Scientist: The starting design is an 89-residue minibinder: SNFFSSSSMKIIRLYLQQFLSLLKNGASDDVISDQKIDVDDNAYNAAKSGKISKKDKQRVVDVLKEVYEAFQKGDTKKAIAILEKFINQ

Its target is the CRISPR-associated protein Cas2 from Hyphomicrobiales: MAIYIVTYDLNTPGKDYKDLLAAIRKYTYCHALKSAFFVDSAQTAQQIRDTLMKLIDGNDSLYVMRLTGEWGSNRQMPCSAWLNDGRKF

In silico complex, binder last:
């Protein structure tokens, strides 16, 4: 199991990305920021990327990055507590 | 209050406090809708994994429904009042 940050830049104003968000929400997740999710999964970063990239177009950008330890937040937020809730980095 | 004493229920309280902040700050319908989805999913997943009871999950789901229904009717002040009362029990 690993923790990933999934973050994106969606560049088609008014386009409905509901399928992308629904796909991310099928993982064990925490919605950290408007365009950023934490995901707890046994999949690799590349497997998650390959699944999600089918749901964006050539104008969109996507990163899937493993969180390997140290992190900080400017305050206690739901995902701050979610990351500390028995998860392995 | 004892309702929010466990680590998993404290995570849910943080989600609810974030929801309350969004309501008070006049967040858009889409942001409020997405927040409700995220809190519902967290409560459901916590119950499925045995971290909270089905009864406690149902209380969270029921208050979210009541808050969201008030919001959809345009009565954001009522939505805030319901949620504040629940958070502070």
């Amino acid at each position: 199991m690993a923790i990933y940050i999934v973050t994106y830049d969606l560049n088609t104003p008014g386009k409905d990305y509901k399928d992308l968000l629904a796909a991310i929400r099928k993982y064990t997740y925490c919605h950290a920021l408007k365009s950023a999710f934490f995901v707890d999964s046994a999949q690799t970063a590349q497997q998650i990327r390959d699944t999600l990239m089918k749901l964006i177009d050539g104008n969109d950008s996507l990163y899937v990055m493993r969180l390997t330890g140290e992190w900080g937040s400017n305050r206690q937020m739901p995902c701050s507590a979610w990351l500390n809730d028995g998860r392995k980095f | 209050s004892n309702f929010f004493s466990s680590s998993s229920m404290k995570i849910i309280r943080l989600y609810l406090q974030q929801f309350l902040s969004l309501l008070k700050n006049g967040a858009s319908d889409d942001v409020i809708s997405d927040q409700k989805i995220d809190v519902d999913d967290n409560a459901y997943n916590a119950a499925k994994s045995g971290k909270i009871s089905k009864k406690d999950k149902q209380r969270v789901v029921d208050v979210l429904k009541e808050v969201y229904e008030a919001f959809q009717k345009g009565d954001t002040k009522k939505a805030i009042a319901i949620l504040e009362k629940f958070i502070n029990q």

How do they sit together?

Colleague: On binder helix 1, I11, L14, Y15 and Q18 cover a patch around the target's P78 and A81. On helix 2, D34, I37, D38 and D41 meet the target's R25, Y29 and H31. The binder's loop residue K51 pairs with target D85. All structures and outcomes here are computed, and none is measured.

Scientist: What does the first round's replacement, Y44->N in helix 2, do?

Colleague: Computed binding goes up, and this becomes the running best. Neither side chain keeps a steady hold on the target, so the contacts don't explain the gain.

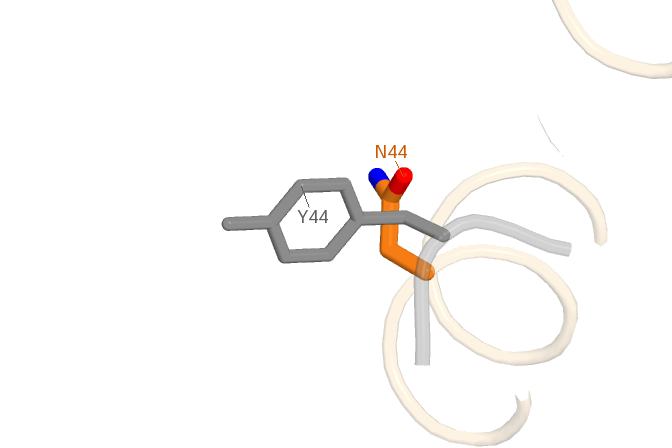
Y44->N, with the old side chain gray and the new one orange; target residues, blue in close-ups, are too distant to appear here. These views use one predicted model apiece and draw its polar contacts as dashes; the text goes by what most predictions agree on, which may be fewer bonds.

Scientist: And L14->A in helix 1?

Colleague: The modelled interaction gets weaker. Leucine spans the target's Q76, M77 and P78, while alanine reaches only P78, probably leaving that patch less well covered.

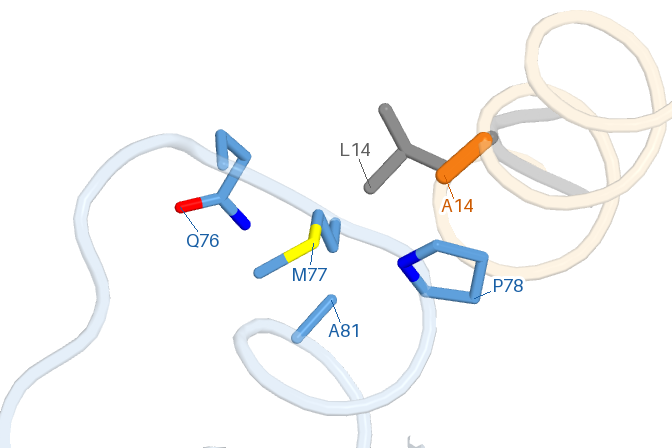
L14->A beside target Q76, M77, P78 and A81.

Scientist: How about D34->L with I37->V?

Colleague: They come out far behind in the prediction. In the running best D34 only grazes target R25, as does leucine, and valine rests against R25 like isoleucine. Such similar contacts don't account for the drop.

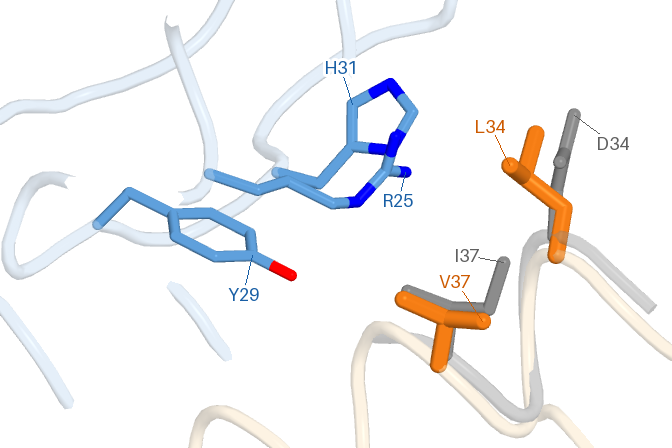
D34->L and I37->V near target R25, Y29 and H31.

Scientist: What of L14->Q together with N45->W?

Colleague: Computed binding falls sharply, and the binder cannot be placed reliably. A polar group replaces the leucine covering target P78, and a bulky ring replaces an asparagine skimming target Y27 and T28. Either could be responsible.

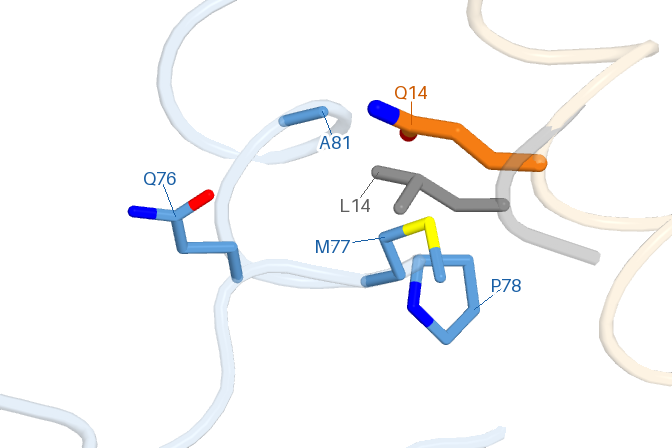
L14->Q with target Q76, M77, P78 and A81.

Scientist: Suppose the replacement is N42->V, in helix 2.

Colleague: It comes out behind in the prediction. Asparagine brushes target W82, whereas short, branched valine makes no lasting contact. The binder's S7 and S8 also lose hydrogen bonds to target D85, and its I11 leaves W82.

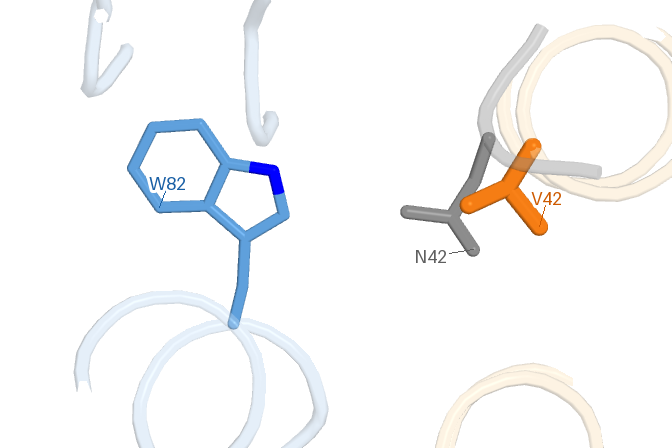
N42->V near target W82.

Scientist: What happens with Y15->R and D41->E?

Colleague: The modelled interaction gets much weaker, with no trustworthy arrangement to inspect. The original tyrosine lies against target C30 and P78, and the aspartate hydrogen-bonds to target Y29. Longer charged side chains may fit poorly, but their effects can't be separated.

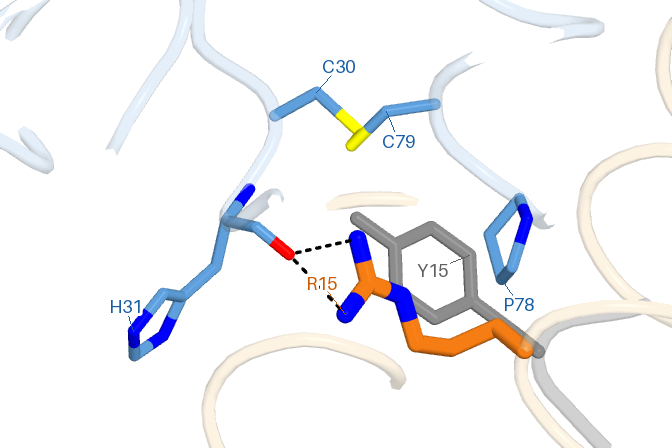
Y15->R with target C30, H31, P78 and C79.

Scientist: And Y15->E with D41->L?

Colleague: Computed binding is about level, so the running best stays. Glutamate keeps target P78 but loses C30. Leucine trades the hydrogen bond to target Y29 for contact with both R25 and Y29. Binder S8 and K51 lose their bonds to target D85. The new nonpolar contact may offset these losses.

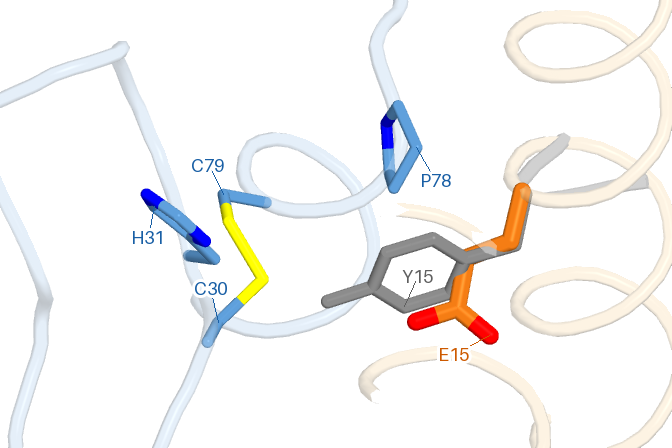
Y15->E with target C30, H31, P78 and C79.

Scientist: What does D38->N do in helix 2?

Colleague: Computed binding goes down steeply. Asparagine still hydrogen-bonds to target Y29 and H31, but the salt bridge to R25 becomes a neutral hydrogen bond. The binder's S7 and I11 also lose target D85 and W82, respectively. With side-chain shape nearly unchanged, the negative charge seems to matter.

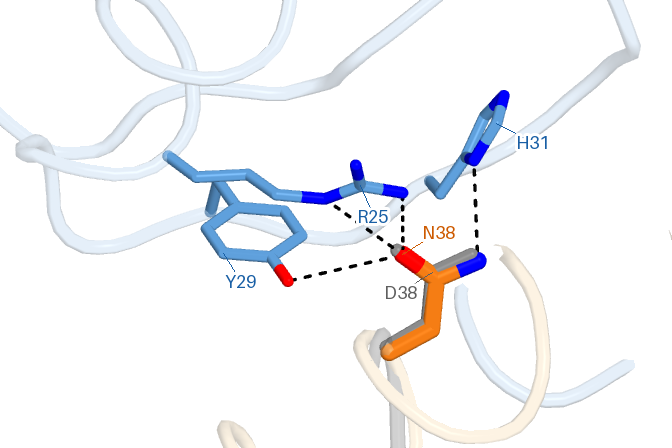
D38->N facing target R25, Y29 and H31.

Scientist: Take Y15->F with D38->L.

Colleague: That pair comes out behind in the prediction. Phenylalanine preserves tyrosine's contacts, but leucine gives up aspartate's polar bonds and leans on target H31 and L33. The binder shifts, loosening helix 1 while its D34 gains a salt bridge to target K34, perhaps as partial compensation.

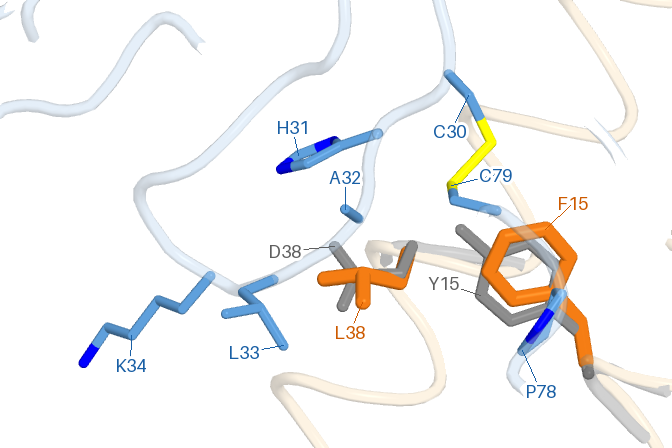
Y15->F and D38->L near target C30, H31, L33 and P78, with the old binder laid onto the new pose.

Scientist: How does a round with S8->K and D41->G go?

Colleague: The modelled interaction weakens greatly. Lysine turns serine's hydrogen bond with target D85 into a salt bridge, but binder K51 loses its own. Glycine hardly reaches target Y29 and may also destabilize helix 2. Neither replacement can be singled out.

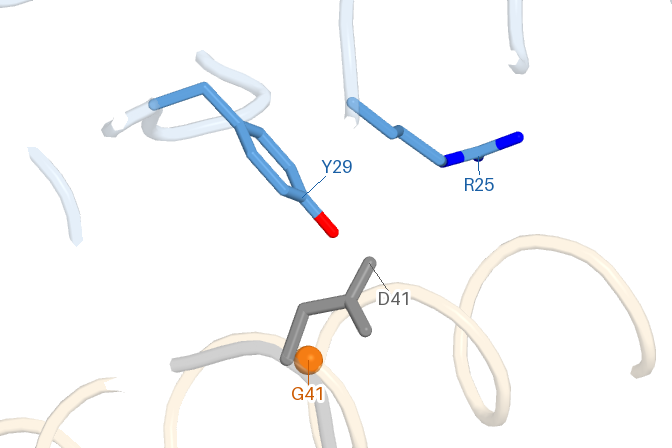
D41->G near target R25 and Y29.

Scientist: What about D41->F and N42->K?

Colleague: They land far behind in the prediction, and the binder's placement is uncertain. Phenylalanine cannot make aspartate's hydrogen bond to target Y29, and lysine adds charge at the position near target W82, but the cause remains open.

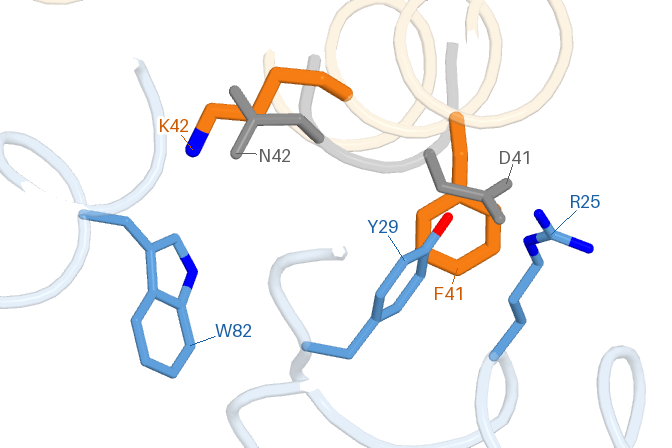
D41->F and N42->K with target R25, Y29 and W82.

Scientist: And D38->W with K51->Y in the loop?

Colleague: Computed binding goes far down. The binder sits differently, with tryptophan lying along target H31 through K34 and tyrosine meeting A81. The salt bridges to target R25 and D85 are both gone, and the rings apparently don't make up for them.

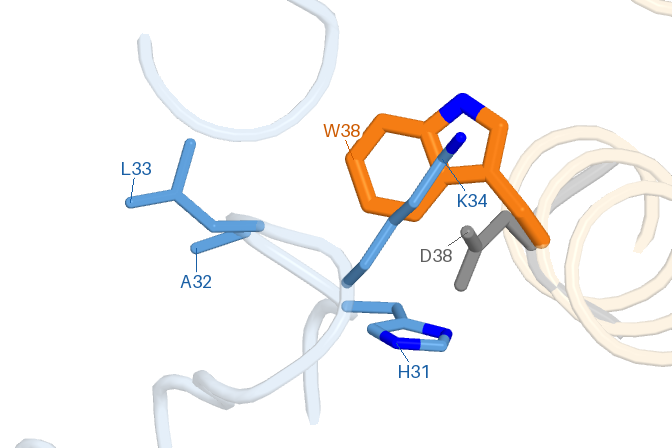
D38->W along target H31, A32, L33 and K34, with the old binder laid onto the new pose.

Scientist: What does Y15->I do alone?

Colleague: It weakens the modelled interaction. Isoleucine keeps target P78 but misses C30, and binder L14 slips off target Q76 and M77. The ring may help seat helix 1.

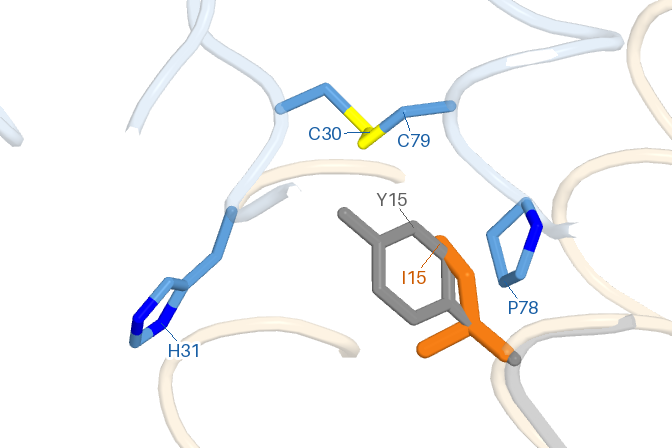
Y15->I beside target C30, H31, P78 and C79.

Scientist: And Y15->D?

Colleague: Computed binding drops a long way. Aspartate also keeps only P78, while binder S7 and S8 release target D85 and I11 leaves W82. A short charged group may suit this nonpolar patch poorly, though glutamate is tolerated alongside D41->L.

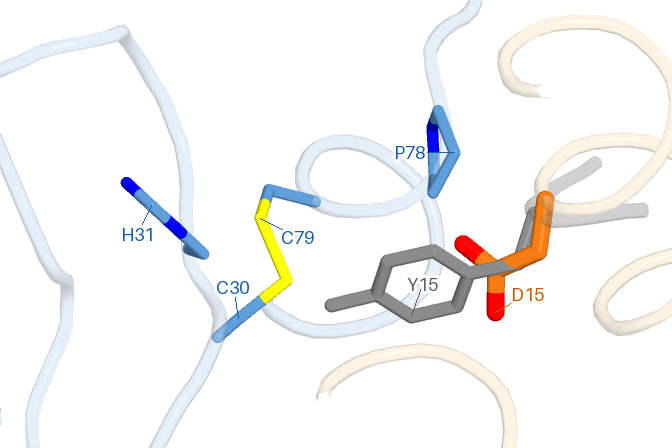
Y15->D beside target C30, H31, P78 and C79.

Scientist: How do D34->S and N42->F fare?

Colleague: They come out ahead in the prediction and join Y44->N in the running best. Where aspartate only grazes target R25, serine hydrogen-bonds to it, with a backbone bond as well. Phenylalanine turns a glancing contact with target W82 into aromatic packing. Either or both may help, despite binder S8, I11 and Y15 losing target D85, W82 and C30, respectively.

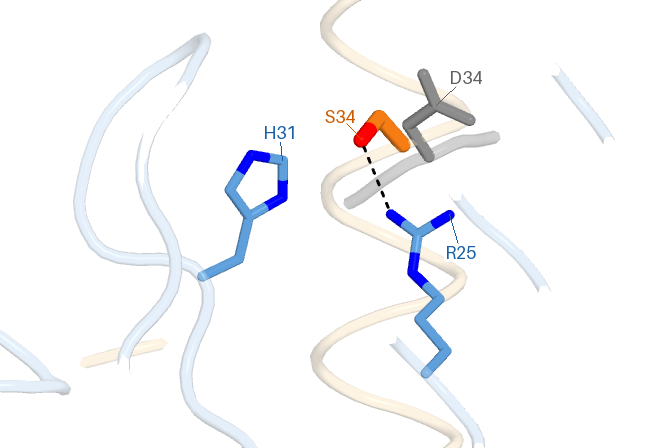
D34->S near target R25 and H31.

Scientist: On that design, what do I11->V and N45->Q do?

Colleague: Computed binding hardly changes, and neither is kept. Valine retains target A81 and D85 and adds W82, while glutamine skims target T28, which asparagine misses. Binder S8 and K51 gain hydrogen bonds to target D85, yet these extra contacts bring no clear advantage.

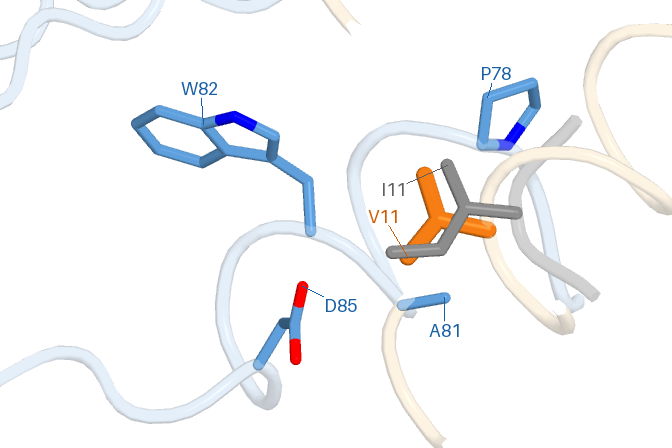
I11->V among target P78, A81, W82 and D85.

Scientist: Which design is best overall?

Colleague: The one carrying Y44->N, D34->S and N42->F. It has a confidently modelled interface and comes out far ahead of the start in the prediction: SNFFSSSSMKIIRLYLQQFLSLLKNGASDDVISSQKIDVDDFANNAAKSGKISKKDKQRVVDVLKEVYEAFQKGDTKKAIAILEKFINQ

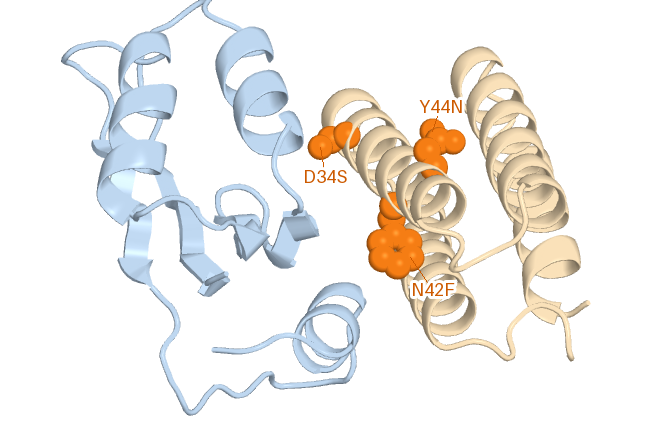
The final complex, with the target pale blue, the binder pale orange and the changed side chains as orange spheres.

Scientist: So what does this target want from a binder?

Colleague: On helix 2, the predictions favor a negatively charged D38 facing target R25, Y29 and H31. They also favor a small hydrogen-bonding S34 at R25 and an aromatic F42 against W82, though these only appear together. Binder I37 and D41 complete that face, and N44 is preferred to tyrosine without a visible reason.

On helix 1, they favor leucine at 14 and a ring at 15 over target P78, with a branched nonpolar residue at 11 against A81. They argue against neutralizing binder position 38, shrinking 14, or putting valine at 42 or isoleucine or aspartate at 15. At 41, leucine is tolerated in one pairing, while designs with glycine, glutamate or phenylalanine all fall far behind in the prediction, each with a second replacement that may share the blame.